Student: The target is a SKP1 component POZ domain-containing protein from Pleistophoridae, possibly just one domain of it: MQLDVMTTDKRLYTIPEKMVNDCILFRDIVNMTDQCSPINILMHSSVLEFIMGFSEINTINLPENYDATQIVFPQAVFDFINSLDFPTLNDICTAANYLYYPALLELCCKVISKKLRDIEVVSGETANELTWISSDEDS

The starting binder is a nanobody: QVQLQESGGGLVQAGGSLRLSCKASGITSRPPLMTWYRQAPGKERELVALIASSGRPYTVDSVKGRFTISRDNVQNTVYLEMNNLKPEDTAVYYCNALLDRNNTEYWGQGTQVTVSS

Co-folded model of the target and the binder:
Amino acid sequence: MQLDVMTTDKRLYTIPEKMVNDCILFRDIVNMTDQCSPINILMHSSVLEFIMGFSEINTINLPENYDATQIVFPQAVFDFINSLDFPTLNDICTAANYLYYPALLELCCKVISKKLRDIEVVSGETANELTWISSDEDS
Amino acid sequence: QVQLQESGGGLVQAGGSLRLSCKASGITSRPPLMTWYRQAPGKERELVALIASSGRPYTVDSVKGRFTISRDNVQNTVYLEMNNLKPEDTAVYYCNALLDRNNTEYWGQGTQVTVSS
Repeated sequence: MQLDVMTTDKRLYTIPEKMVNDCILFRDIVNMTDQCSPINILMHSSVLEFIMGFSEINTINLPENYDATQIVFPQAVFDFINSLDFPTLNDICTAANYLYYPALLELCCKVISKKLRDIEVVSGETANELTWISSDEDS
Repeated sequence: QVQLQESGGGLVQAGGSLRLSCKASGITSRPPLMTWYRQAPGKERELVALIASSGRPYTVDSVKGRFTISRDNVQNTVYLEMNNLKPEDTAVYYCNALLDRNNTEYWGQGTQVTVSS
């Protein structure tokens, strides 16, 4: 089943079958209707093209009841996403959530978590004197 | 049983070109995801480019426009065309193959690229 989409910058794309199956949003649209007109999606073409590229390299299929703590991504797949700067990563993560694309969303979350923890590790190396304060950062 | 052998490294002047090859043996199914990494002295290994089973390539921003990745599925060989080389491209370049769905990755031994000014 084929699905055509139009991005916010008015570019037309045909979504590969693998990506239709991996993104619950697309899968539901294809199952409910028979096509014809492109559907508008809420992302810039650069974001969509990146996600289409990710779909081709991703080897992880997540079952509907997956346990996020048990997912292990191959190094090359992790590094692909980790090569993005924060603004781009945020855009990709937002798009993965919008598309209901679990593998990409979970990978983005793991990359963001690692980047944030690396920042905290630099701060935390002086945290012997701040250990109790760090756990109360909002106070 | 998958083994990867890089070749094509060497010494080149800044602005020059090199073509790296990664020949894979032991591939028994669909072509793997192939990735080039590099590691400069004292630095962490970093991703440079990858090419999906479909032939869809990706290069990181720092080398975009200068490096091109391609593959020959008949010979199970992946190439990295490196143009307009700069001294900061000096590193050991490693080939990585990701086979099948159980996250199995294989690494080559690396090939040295040295770019002189």

How does it sit on the target?

Tutor: Every structure and binding outcome here is a computed prediction rather than an assay result. Numbering is sequential along each chain, with no antibody scheme.

The binder's CDR2 covers a helical surface. Its A52, S54 and R56 gather around target E56, while L50 and Y58 rest on target F80. Binder L33, in CDR1, meets target I57, and framework residues Y37 and L47 meet target D79. In CDR3, L98, N103 and E105 lie against target P74, with E105 also hydrogen bonding to the backbone of target Q75 and A76.

Student: What happens with R101->E and E105->D, both in CDR3?

Tutor: Predicted binding is reduced. Position 101 has no stable target contact either way, but D105 loses the packing and backbone hydrogen bonds that E105 makes. Aspartate keeps the charge with one carbon less, so it probably falls short. The starting design stays.

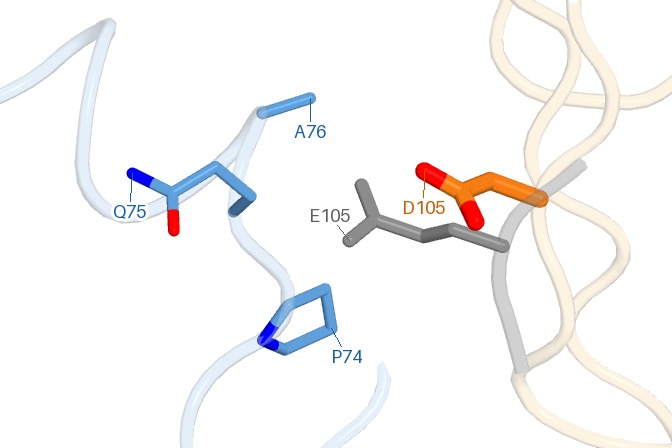
E105->D near target P74, Q75 and A76, with the old side chain gray, the new one orange and target residues blue. Throughout, dashed lines are the polar contacts of just the one model drawn; the text follows the consensus of the predictions, so the two can differ.

Student: And L50->F with Y58->S in CDR2?

Tutor: This mutant scores far below the start, with no reliable placement on the target. Binder L50 originally packs against target I57 and F80, and Y58 against F80 while hydrogen bonding to S83. Phenylalanine may crowd that patch while serine leaves it uncovered, though either swap could be responsible.

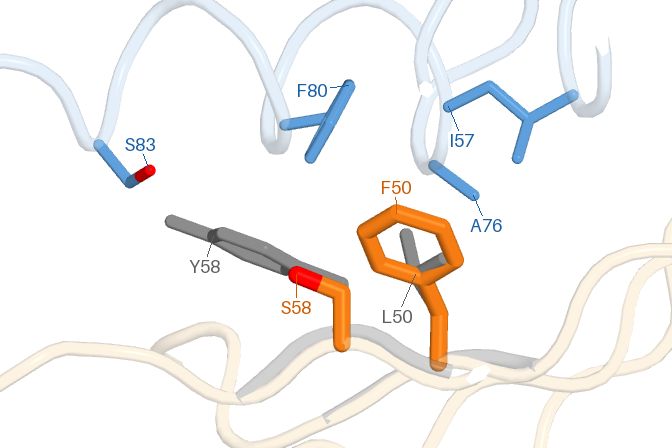
L50->F and Y58->S laid onto the earlier pose, near target I57, A76, F80 and S83.

Student: How about S54->N in CDR2 and L98->E in CDR3?

Tutor: Predicted binding is greatly reduced, and the pose is uncertain. In the start, S54 hydrogen bonds to target E56, and L98 lies on target T59 and P74. Asparagine can still donate a hydrogen bond, so a charge on that largely nonpolar spot seems the likelier problem.

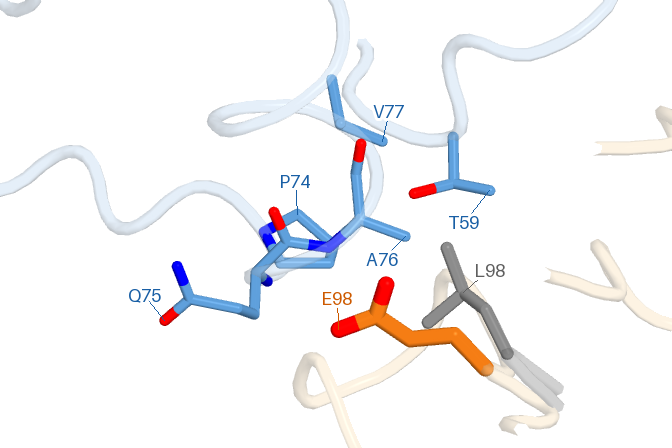
L98->E laid onto the earlier pose, near target T59, P74, Q75, A76 and V77.

Student: What about S54->K with R56->N?

Tutor: The pair is predicted to bind much more weakly, without a dependable pose. Both original residues engage target E56, S54 by a hydrogen bond and R56 by a salt bridge. R56 also touches target M52, G53 and the E49 backbone. Moving the positive charge to position 54 apparently cannot replace that arrangement.

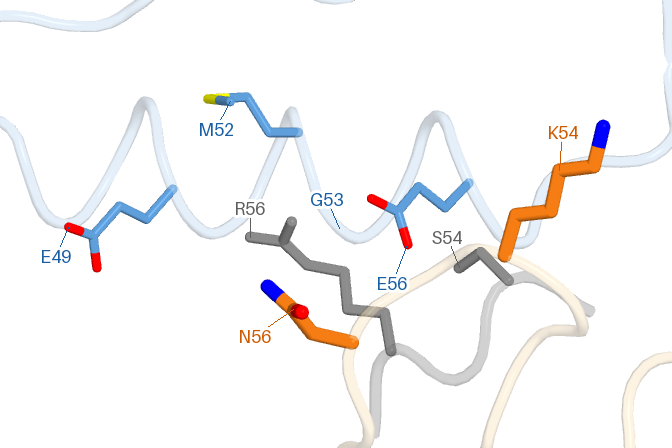
R56->N and S54->K laid onto the earlier pose, near target E49, M52, G53 and E56.

Student: Take A52->T in CDR2 and D100->E in CDR3.

Tutor: Predicted binding is improved, making this the best design so far. Where A52 only packs on target E56, T52 also hydrogen bonds to it and touches I57, although binder R56 loses its packing on E56. Threonine's hydroxyl and methyl suit an acid beside a hydrophobic residue. The longer E100 also settles against target T59, which D100 only grazes, so either swap may help. Both carry forward.

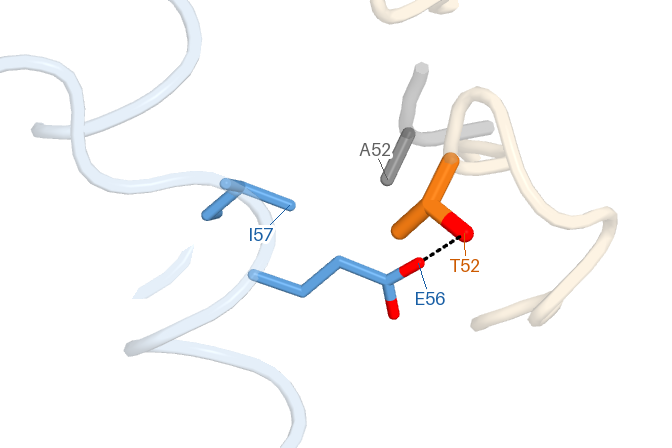
A52->T beside target E56 and I57.

Student: On that design, what do N96->V and E105->Q in CDR3 do?

Tutor: The mutant scores far below the best design so far and has no trustworthy pose. N96 only brushes target A76, whereas E105 bonds to the Q75 and A76 backbone. Glutamine keeps the length but lacks the charge, and may accept those hydrogen bonds less well. Valine could also contribute.

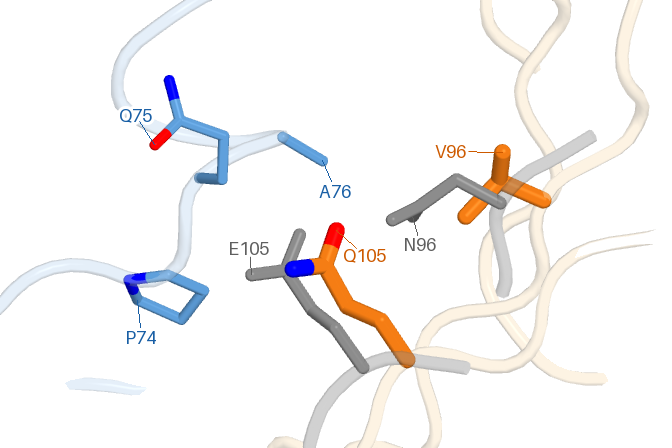
E105->Q and N96->V near target P74, Q75 and A76.

Student: And Y58->H with N103->G?

Tutor: Predicted binding is reduced. H58 still meets target F80, but with a smaller, more polar ring. G103 gives up the hydrogen bond to target T59 and the packing on P74 that N103 provides, and binder R56 slips off target G53. This pair cannot show which change matters.

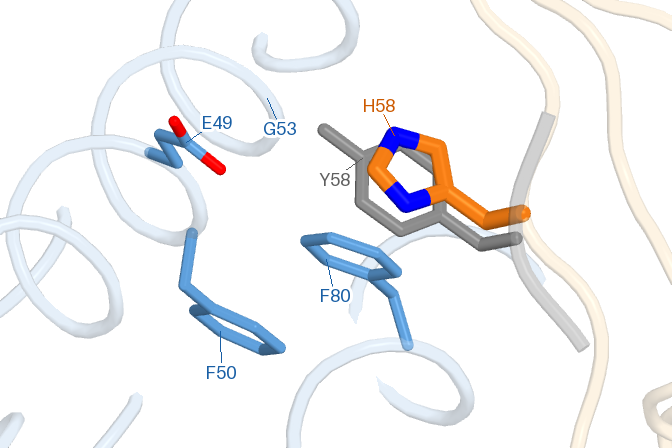
Y58->H among target E49, F50, G53 and F80.

Student: What comes of P32->L in CDR1 with R101->E?

Tutor: It is predicted to bind far more tightly, so both swaps join the best design so far. P32 makes no lasting contact, while L32 lightly touches target E56, I57 and T59. Position 101 still makes none. Binder L33 gains packing on target A76, but T52 loses its packing on E56, as does E100 on T59. These contacts hardly explain so large a gain; removing proline may let the loop settle differently.

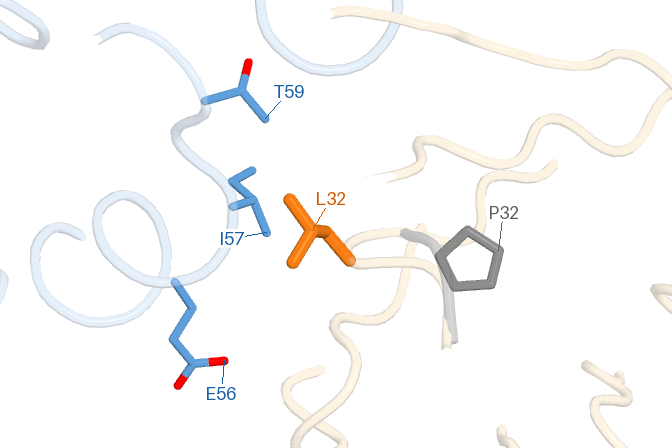
P32->L near target E56, I57 and T59.

Student: How do N96->M and N103->Q fare?

Tutor: They score below the best design so far. M96 now packs on target A76, but binder L33 loses that contact. Q103 keeps the hydrogen bond to target T59 and shifts its packing from P74 to T59. The longer side chains seem to trade contacts rather than add them.

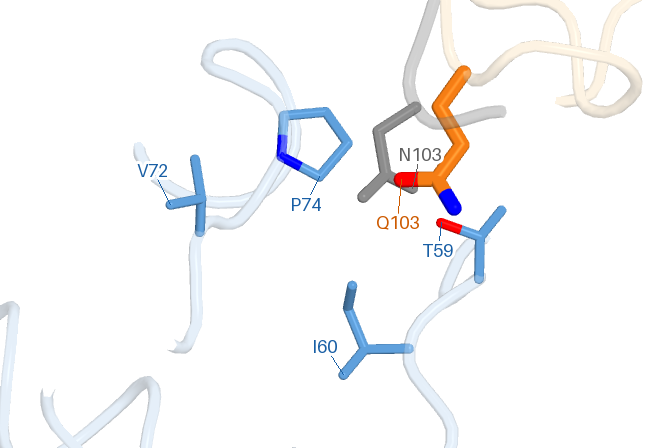
N103->Q near target T59, I60, V72 and P74.

Student: What about L33->P and L98->I?

Tutor: Predicted binding is reduced. P33 keeps target I57 but loses A76, while I98 moves from target P74 to A76. Binder L50, T52 and E100 gain packing without rescuing the result. Proline may constrain CDR1, or isoleucine's branch near the backbone may fit less well.

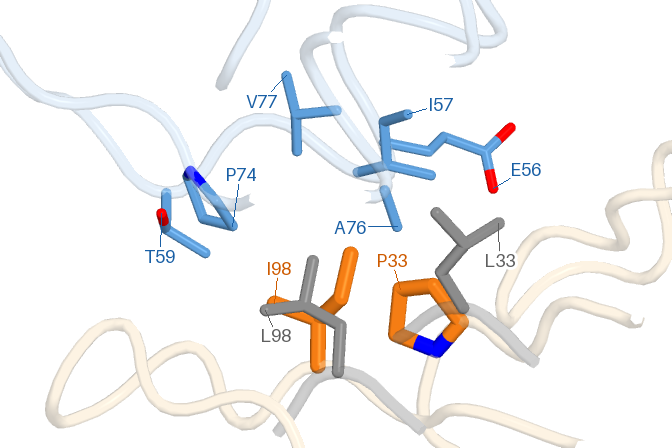
L98->I and L33->P near target E56, I57, T59, P74, A76 and V77.

Student: And L50->Y together with E105->Y?

Tutor: That mutant scores far below the best design so far, and its placement is unresolved. A bulky ring may not fit where L50 meets target F80, and tyrosine is unlikely to reproduce the backbone hydrogen bonds of E105.

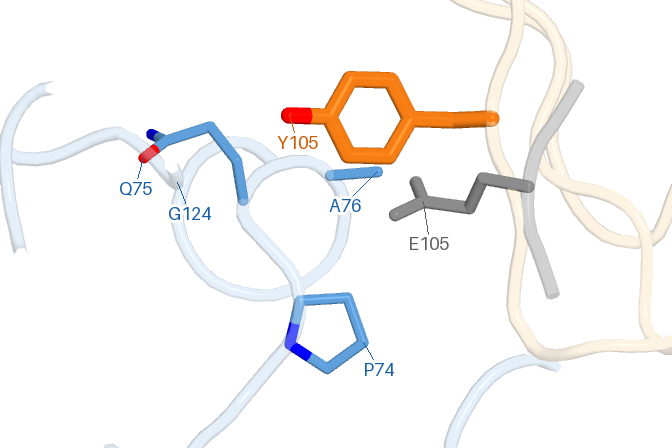
E105->Y near target P74, Q75, A76 and G124.

Student: What happens with R56->Y and L98->Y?

Tutor: The result is predicted to bind more weakly. Y56 rests on target E49, giving up the salt bridge to E56, although binder S53 and the S54 backbone gain hydrogen bonds to that glutamate. Y98 extends its packing beyond target P74 to T59 and V77, and hydrogen bonds to T59. The lost charge pair may outweigh these gains, or the ring at 98 may itself be costly.

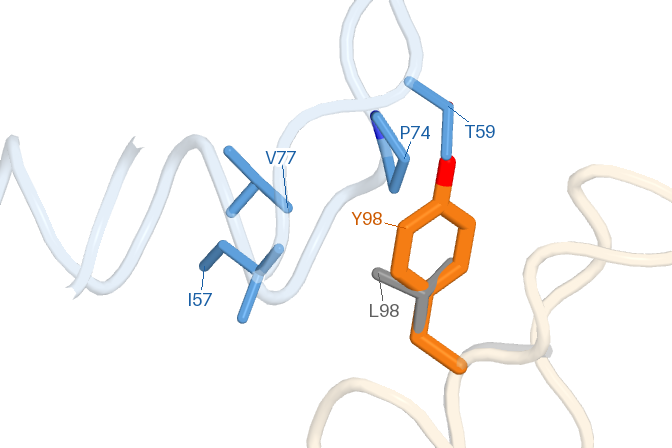
L98->Y near target I57, T59, P74 and V77.

Student: How about N96->D and L98->F?

Tutor: Predicted binding is reduced. D96, like N96, only skims target A76. F98 adds target T59 and V77 to leucine's contact with P74, and binder E100 regains T59. The contacts do not explain the decline, though a partly buried charge or an oversized ring could.

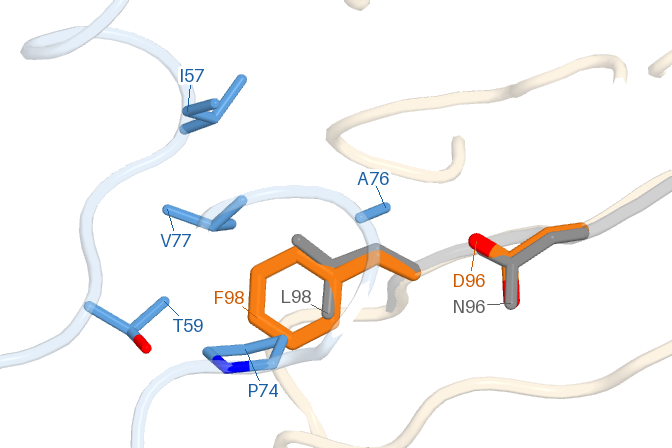
L98->F and N96->D near target I57, T59, P74, A76 and V77.

Student: And Y58->L with E105->K?

Tutor: Predicted binding is sharply reduced, with no convincing pose. In the best design so far, Y58 lies against target F80 and S83 and hydrogen bonds to S83, which leucine's side chain cannot do. Lysine at 105 puts a positive donor where glutamate accepts bonds from the target backbone. Either could undo the fit.

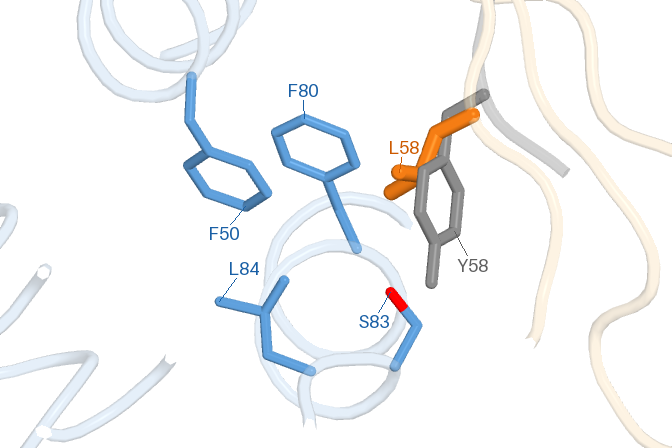
Y58->L near target F50, F80, S83 and L84.

Student: What do L33->A and N103->G do?

Tutor: This mutant scores above the best design so far, and both swaps are kept. A33 only grazes target I57, where L33 packs on I57 and A76. G103 loses the hydrogen bond to target T59 and barely reaches P74. Binder T52 regains packing on target E56, but the mostly thinner contacts do not explain the improvement; smaller residues may relieve crowding. N103->G also appears in the lower-scoring mutant with Y58->H, so its partner swap or background evidently matters.

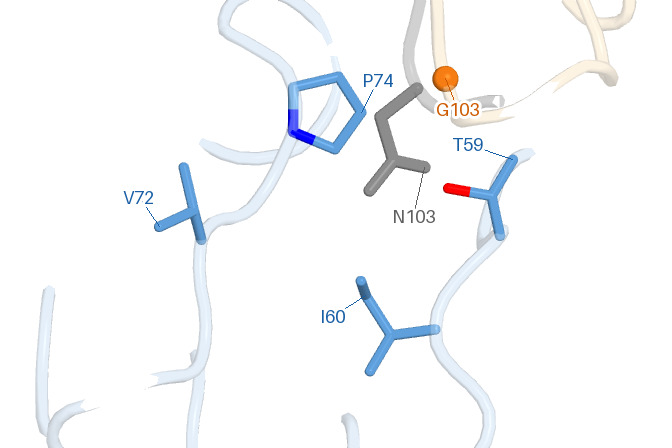
N103->G near target T59, I60, V72 and P74.

Student: Which design is best overall?

Tutor: That one, carrying P32->L, L33->A, A52->T, D100->E, R101->E and N103->G. It is predicted to bind far more tightly than the start, with a confidently modelled interface: QVQLQESGGGLVQAGGSLRLSCKASGITSRPLAMTWYRQAPGKERELVALITSSGRPYTVDSVKGRFTISRDNVQNTVYLEMNNLKPEDTAVYYCNALLEENGTEYWGQGTQVTVSS

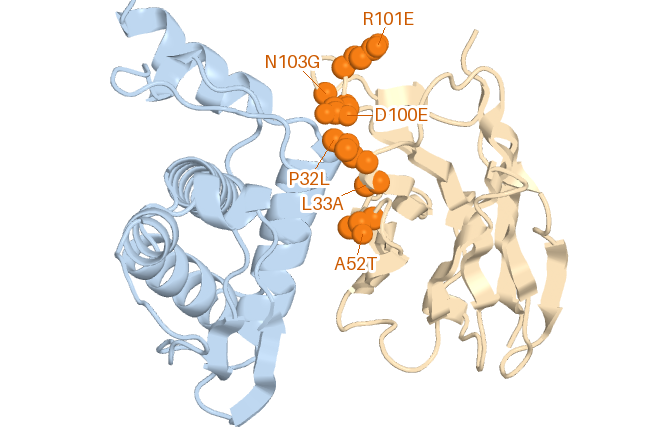
The whole final complex, with the target pale blue, the binder pale orange and side chains that differ from the start as orange spheres.

Student: So what does this target want from a binder?

Tutor: Around target E56, the predictions favor small hydroxyl donors at binder positions 52 and 54, and arginine at 56 for a salt bridge. They favor glutamate at 105 to reach the target's Q75 and A76 backbone, since every mutant replacing it scores lower.

For nonpolar packing, they favor leucine at 50 and tyrosine at 58 against target F80, and leucines at 32 and 98 against target I57, with L98 also covering P74. Framework Y37 and L47 stay on target D79, though they are never varied. Small residues at 33 and 103 do well together. Binder D61 lies near the like-charged target D85, a possible repulsion that remains untested.

The predictions argue against rings at 50 or 98, a charge at 98, and replacing N96, R56 or Y58. Because the swaps come in pairs, each single-position preference is an inference, and extra contacts alone do not ensure better predicted binding.